Our target is SsgA, the Streptomyces sporulation and cell division protein.

Here is its sequence: MPITLEQPTGARLLTADEQEVAVPATLRYTSADPQAVHFVFPPWISLDGEEVTWTFARALLEEGLAGPAALGNVHVRPYGDSRTVVELRAEEGVAAVSFPTSALTRFLLSSLRVGG

And here is the starting binder: SFSKKQMFFLGFLLLLALYYTVKDKEVKKLVFETLKKAGEYAETKDKKVLAKKIEDIKKRIEIVKKKPNPSKEVKQVEKVFKKMYELLKEKLAQ

Structure prediction before any mutation:
Amino acid sequence: MPITLEQPTGARLLTADEQEVAVPATLRYTSADPQAVHFVFPPWISLDGEEVTWTFARALLEEGLAGPAALGNVHVRPYGDSRTVVELRAEEGVAAVSFPTSALTRFLLSSLRVGG
Amino acid sequence: SFSKKQMFFLGFLLLLALYYTVKDKEVKKLVFETLKKAGEYAETKDKKVLAKKIEDIKKRIEIVKKKPNPSKEVKQVEKVFKKMYELLKEKLAQ
Repeated sequence: MPITLEQPTGARLLTADEQEVAVPATLRYTSADPQAVHFVFPPWISLDGEEVTWTFARALLEEGLAGPAALGNVHVRPYGDSRTVVELRAEEGVAAVSFPTSALTRFLLSSLRVGG
Repeated sequence: SFSKKQMFFLGFLLLLALYYTVKDKEVKKLVFETLKKAGEYAETKDKKVLAKKIEDIKKRIEIVKKKPNPSKEVKQVEKVFKKMYELLKEKLAQ
């Protein structure tokens, strides 16, 4: 039976005007998909009333904690002393969402315990 | 590449960031109205309501498009609105 971890994130959307806006996001990991990490956003802003999920390689997040890393349209890098930013890049712009590095680190350690 | 749901949500995130940075009061109001209505979207599968949302965003695009000497932020709002319009039209076609 697969094990699923979920953790609130402390996510903040970065604006060009040096503001940060809290965004309700959840980190999710399942042993059924052990190499992936999911950023999950609430259903109230989706096209179909379902949660919106960004799925990316766990390894990308691990690399991004230590220095800039990218895979496709997703870039991850340290941001200041205590946060890590994930950039979602598209033609119409780049959304930059930061997370406490300590929260990401604890989440990644927990994922290793349940999935390897 | 991102799925249609992901691209629509990316549009939401971009508009949220733009709301705090765009200086044009009319464009700022249009961004706010779009963000506010995004929360109502998930509760409806009625094609008539979806068509109304498509028409509303089309009207917002036309207003933004007419702005003289648009700032970088106003130009970005237009791009995001156009992408959301495309995604909504694709959903209506399903």

Every structure and outcome we discuss is a computed prediction, with no experiment behind it.

We begin with G11->L in the binder's helix 1 and R60->Y in helix 3. Neither original residue keeps up a contact with the target. Predicted binding is improved, and this mutant becomes the running best. L11 now rests against target L47 and E92, and binder Y20 gains a backbone hydrogen bond to target Q19. Y60 makes no lasting contact, so the likelier contributor is leucine filling space that glycine left empty, though the two mutations are not separated.

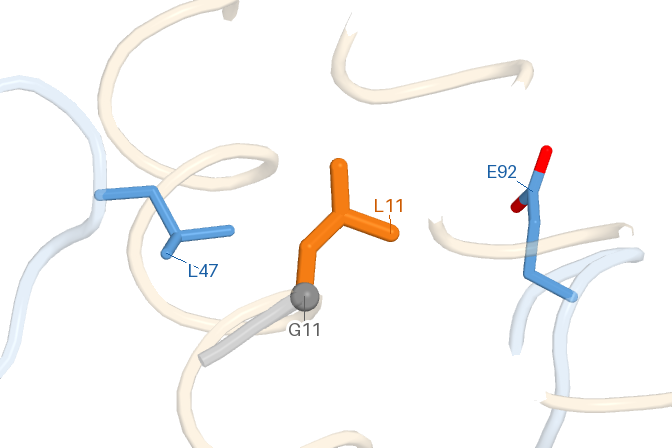
G11->L beside target L47 and E92, with the old residue gray, the new side chain orange and the target residues blue. Only one of the repeated predictions is pictured each time, with dashes for its possible hydrogen bonds; only those that persist from model to model count as bonds in the text.

Next come K5->I and F8->D. Binder K5 only brushes the target loop around D48 and E50, while F8 lies against target L47 and D48 and shares a backbone hydrogen bond with L47. This mutant scores far below the running best. I5 has no stable partner, and binder F2 and Q6 lose target W54. D8 still reaches target L47 but brings a negative charge near D48, so repulsion plausibly adds to the cost of losing the ring.

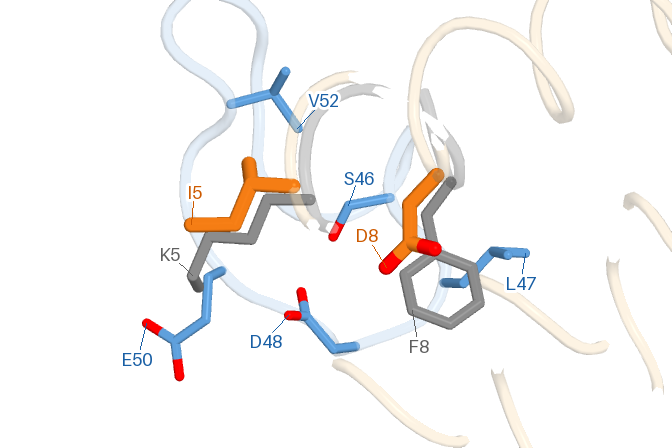
F8->D and K5->I with target S46, L47, D48, E50 and V52.

Now consider L15->P, at a helix 1 position with no persistent target contact. By the model, this mutant is far less likely to bind, and it cannot be placed reliably on the target. Proline lacks the backbone NH that a helix needs, so it probably distorts the helix carrying most of the interface.

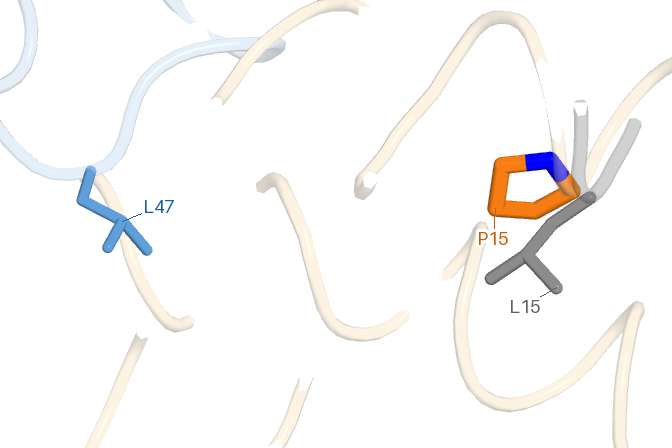
L15->P, shown with target L47.

Take F12->W, L13->F, L14->F and K83->S together. Binder F12 covers target I45, S46 and L47, and binder L13 meets the target's L13 and A95. Binder L14 lies along target E92 to A95, and K83 leans on E92. Predicted binding is sharply reduced. F13 and F14 reach additional nonpolar surface, and S83 hydrogen-bonds to target E92, but W12 keeps only I45 and binder F8 loses its backbone bond to L47. Perhaps so much added bulk unseats the helix, although no one mutation can be blamed.

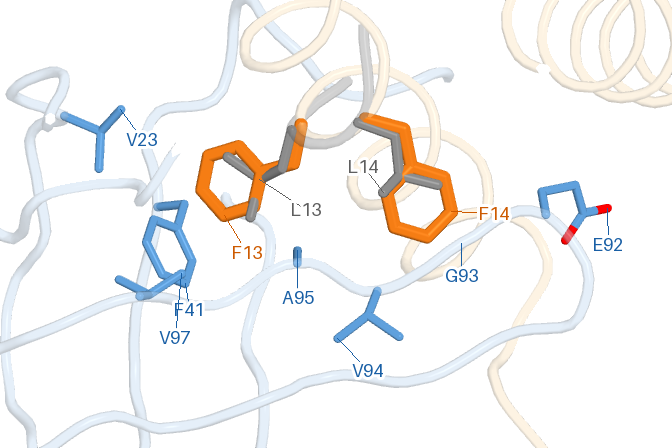
L14->F and L13->F among target V23, F41, E92 to A95 and V97.

Another mutant combines F8->Y, Y20->F, T21->S and K37->E. Binder F8 sits on target L47 and D48, Y20 on Q19 and V21, and T21 on D17, while K37 has no regular partner. Predicted binding is essentially unchanged, and we keep the running best. Y8 preserves the contacts of F8, suggesting that either ring fits. F20 exchanges target Q19 for T15, S21 only grazes the surface, and E37 stays unengaged.

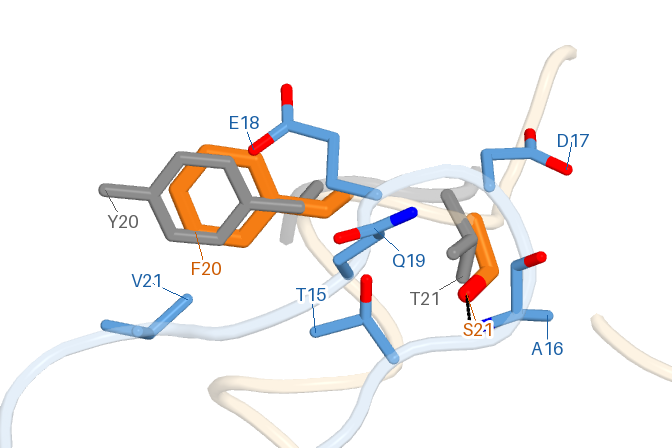
Y20->F and T21->S near target T15 to Q19 and V21.

What about Q6->Y, where the binder's glutamine rests on target W54? The mutation is predicted to be damaging. Tyrosine still meets W54, but binder F2 loses that residue, and the backbone bond between F8 and target L47 disappears. The larger ring may displace its neighbours.

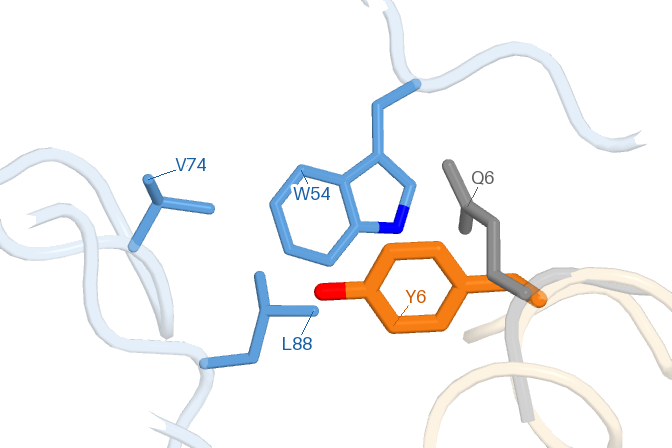
Q6->Y with target W54, V74 and L88.

F12->Y adds a hydroxyl to the binder ring covering target I45, S46 and L47. It is predicted to be tolerated, with no clear gain, and is not carried forward. Tyrosine retains only I45, which hints that an aromatic ring against this nonpolar residue is the important part.

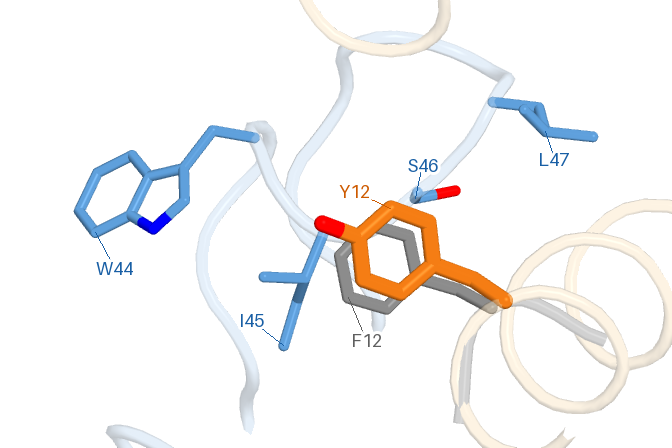
F12->Y beside target W44, I45, S46 and L47.

We turn to L10->E, F12->W, T21->Y and T34->Q. Binder L10 contacts target L88 and A95, F12 spans I45 to L47, T21 meets D17, and T34 skims L47. This mutant scores far below the running best, with no trustworthy arrangement from which to read new contacts. One reasonable suspect is the glutamate, since burying a charge against nonpolar residues is costly.

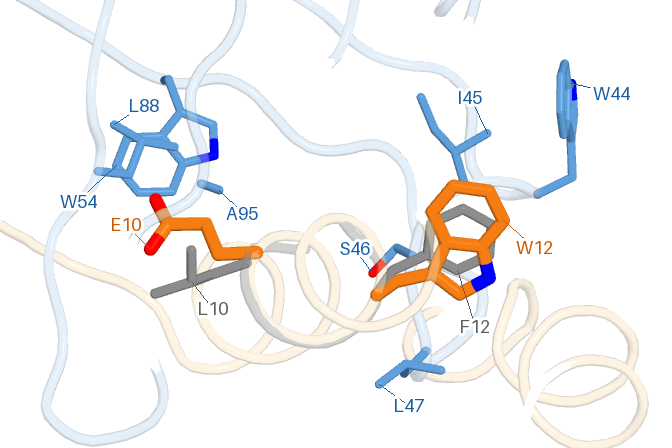
F12->W and L10->E laid onto the earlier design's pose, with target W44 to L47, W54, L88 and A95.

The next set is F8->N, F12->H, A17->I and Q76->M. The binder's two rings cover the target loop from I45 to D48, A17 touches target L13 and T15, and Q76 hydrogen-bonds to the backbone of target E92. Together these mutations are predicted to be severely damaging. N8 and H12 still contact the loop, with N8 hydrogen-bonding to D48, but I17 trades target T15 for A95 and M76 cannot make the glutamine's bond. Binder L16, Y20 and T21 also lose contacts. Smaller polar side chains probably shield target I45 and L47 poorly, though the other mutations may share the cost.

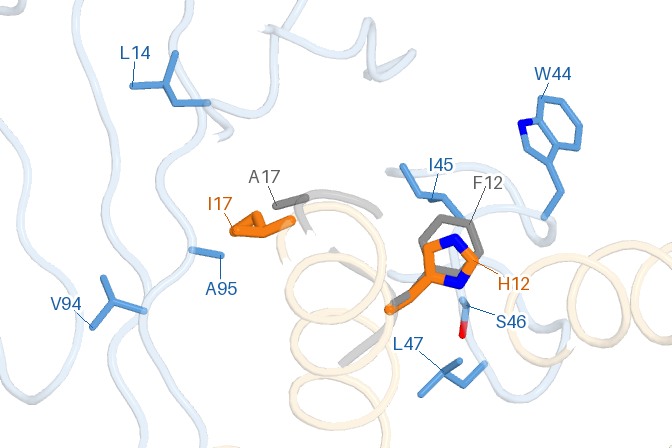
F12->H and A17->I with target L14, W44 to L47, V94 and A95.

Over in helix 4, M84->A shortens a binder side chain that presses on target L47. The model finds this mutant more likely to bind, so it becomes the running best. Alanine hardly reaches L47, but binder A42 gains target W44, and K91 forms a salt bridge with target E50. Removing bulk may let the target loop settle better against helices 2 and 4.

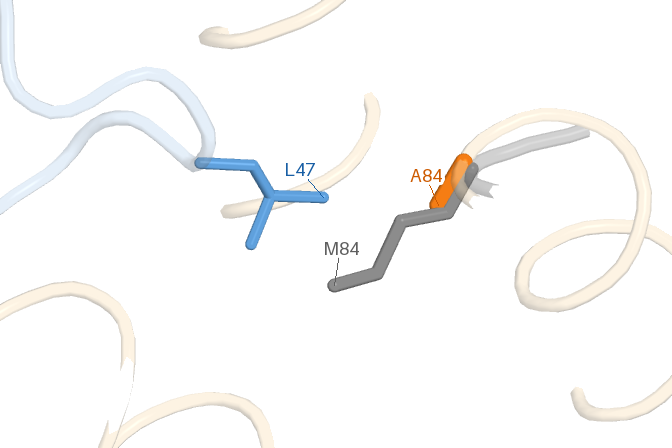
M84->A next to target L47.

From there we try F9->V and L13->W. Binder F9 nestles against target F41, I45 and V52, and binder L13 against the target's L13 and A95. Predicted binding is reduced. W13 extends to target F41, L88 and V97, while V9 gives up F41 and I45 and touches S46, V52 and W54. Losing the ring at position 9, crowding at 13, or both could be responsible.

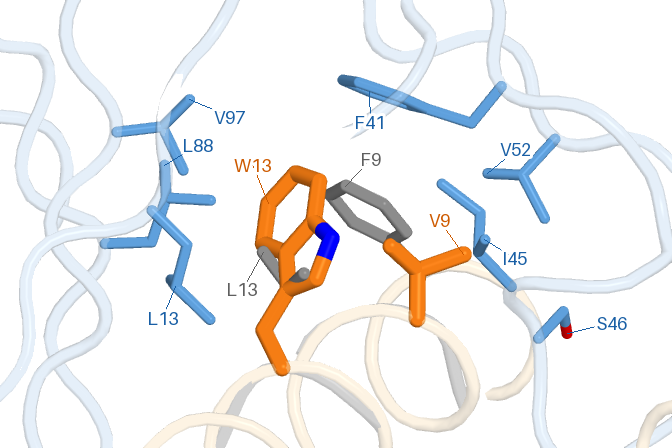
L13->W and F9->V among target L13, F41, I45, V52, L88 and V97.

L10->I moves the branch point of a binder side chain that currently touches target A95. The mutant scores about level with the running best and is not kept. Isoleucine contacts target W54 and L88 instead, and binder M7 picks up A90, apparently an even exchange of nonpolar contacts.

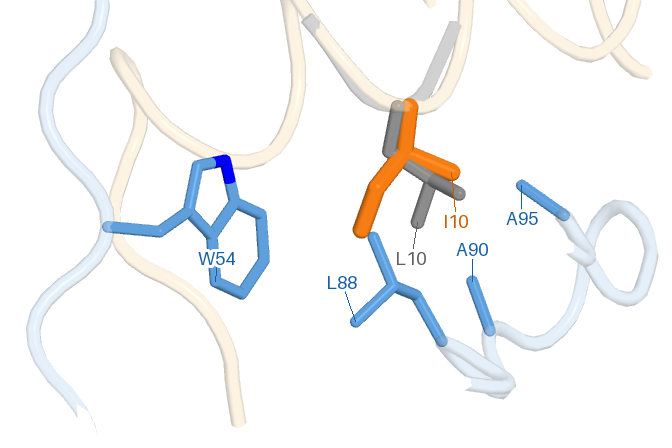
L10->I with target W54, L88, A90 and A95.

Now we combine F12->Y, Y20->L, A38->L and V80->A. Binder F12 covers target I45 to L47, Y20 lies on Q19 and V21, A38 meets L47, and V80 just grazes E92. By the model, binding is much less likely. Y12 keeps only target I45, L20 meets T15 and makes a backbone hydrogen bond to Q19, and A80 remains marginal. Binder L38 and L15 both lose target L47. Since F12->Y alone is tolerated in an earlier design, suspicion falls elsewhere, perhaps on L38 crowding the loop or A80 loosening the binder's own packing.

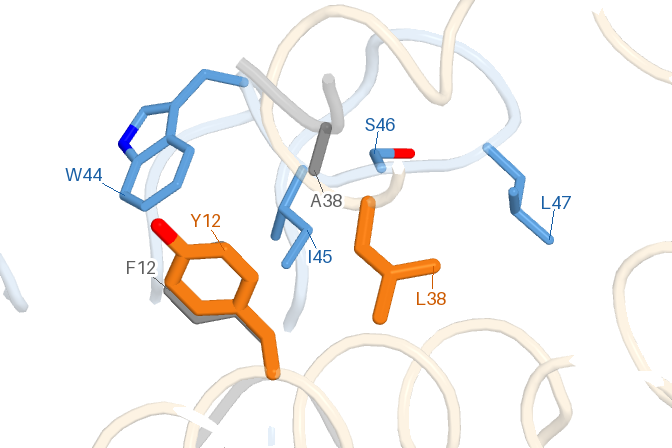
F12->Y and A38->L beside target W44, I45, S46 and L47.

A84->Q lengthens the binder side chain that now scarcely reaches target L47. This mutant scores below the running best. Glutamine restores the contact with L47, yet like methionine it fares worse than alanine, which suggests that the loop needs room here.

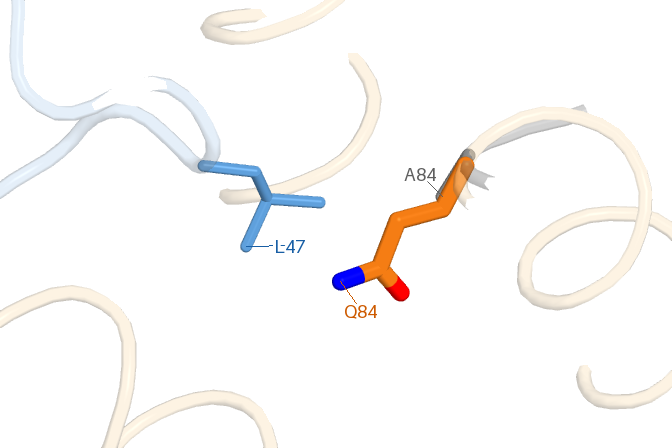
A84->Q next to target L47.

Consider L10->V, Y20->L, K36->E and K53->M. Binder L10 touches target A95, and Y20 touches Q19 and V21. K36 has no lasting contact, and K53 hydrogen-bonds to the backbone of target L47. The combination is predicted to be advantageous, and all four mutations enter the running best. V10 sits against target W54 and L88, while L20 meets T15 and V21 and makes a backbone hydrogen bond to Q19. E36 stays unengaged, and M53 gives up the lysine's bond. Binder F2, K5 and M7 gain contacts with target R89, E51 and A90, respectively. The start of helix 1 may be better seated, but we cannot credit any one mutation.

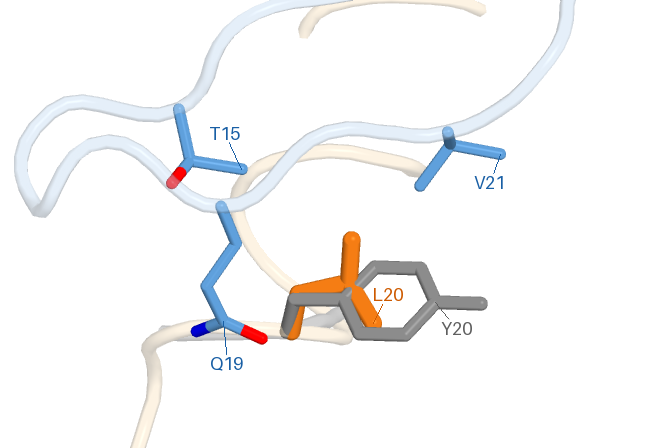
Y20->L with target T15, Q19 and V21.

L14->F now appears alone, where the binder's leucine lies along target E92 to A95. Predicted binding is about unchanged, so leucine stays. Phenylalanine adds target A90 while binder L11 loses E92, and these effects may cancel. This also suggests that the earlier mutant containing L14->F suffers from its other mutations, or from the combination.

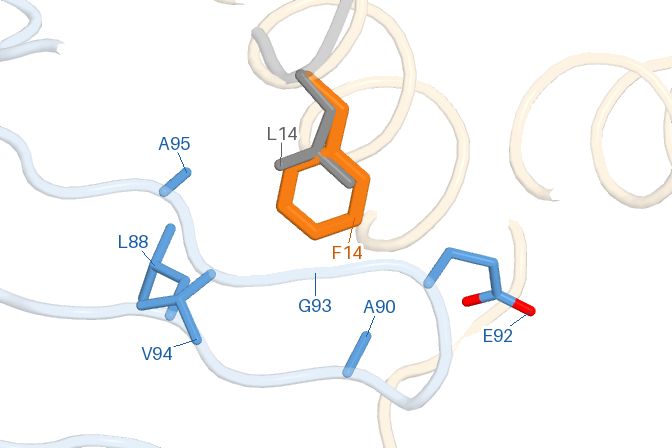
L14->F with target L88, A90 and E92 to A95.

The best design overall carries L10->V, G11->L, Y20->L, K36->E, K53->M, R60->Y and M84->A, and its predicted binding is greatly improved over the start, with a confidently modelled interface.

Here is its sequence: SFSKKQMFFVLFLLLLALYLTVKDKEVKKLVFETLEKAGEYAETKDKKVLAKMIEDIKKYIEIVKKKPNPSKEVKQVEKVFKKAYELLKEKLAQ

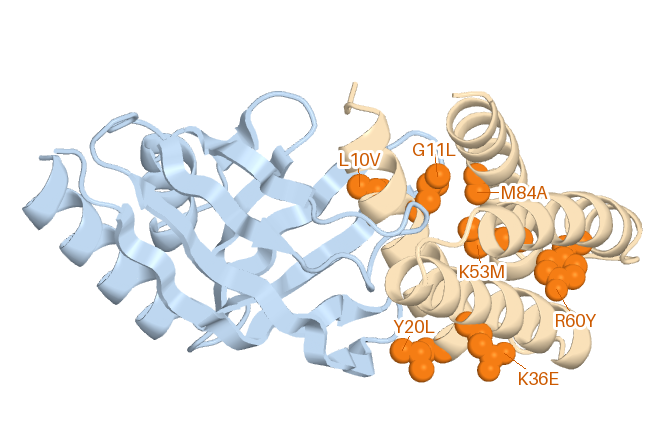
The whole final complex, with the target pale blue, the binder pale orange and side chains that differ from the start as orange spheres.

So what does SsgA want from a binder? The predictions favor an unbroken, largely nonpolar helix 1 laid across the target's strands and its loop around L47. They favor aromatic rings at binder positions 8 and 12, where phenylalanine and tyrosine both serve, and keeping F9 against target F41 and I45. Aliphatic side chains suit binder positions 10, 11 and 13, position 14 accepts leucine or phenylalanine, and position 20 appears permissive. Binder F2 and Q6 share target W54. Alanine is favored at binder position 84, and possibly 38, to leave room for target L47. Around the edges, the best design pairs its K5 and K91 with target E50, and its Q76 with the backbone of target E92.

The predictions disfavor proline within helix 1, tyrosine at binder position 6 and long side chains at 84. Less certainly, because these mutations come in groups, they argue against acidic residues at 8 or 10, small polar replacements for the rings, and large aromatics at 13.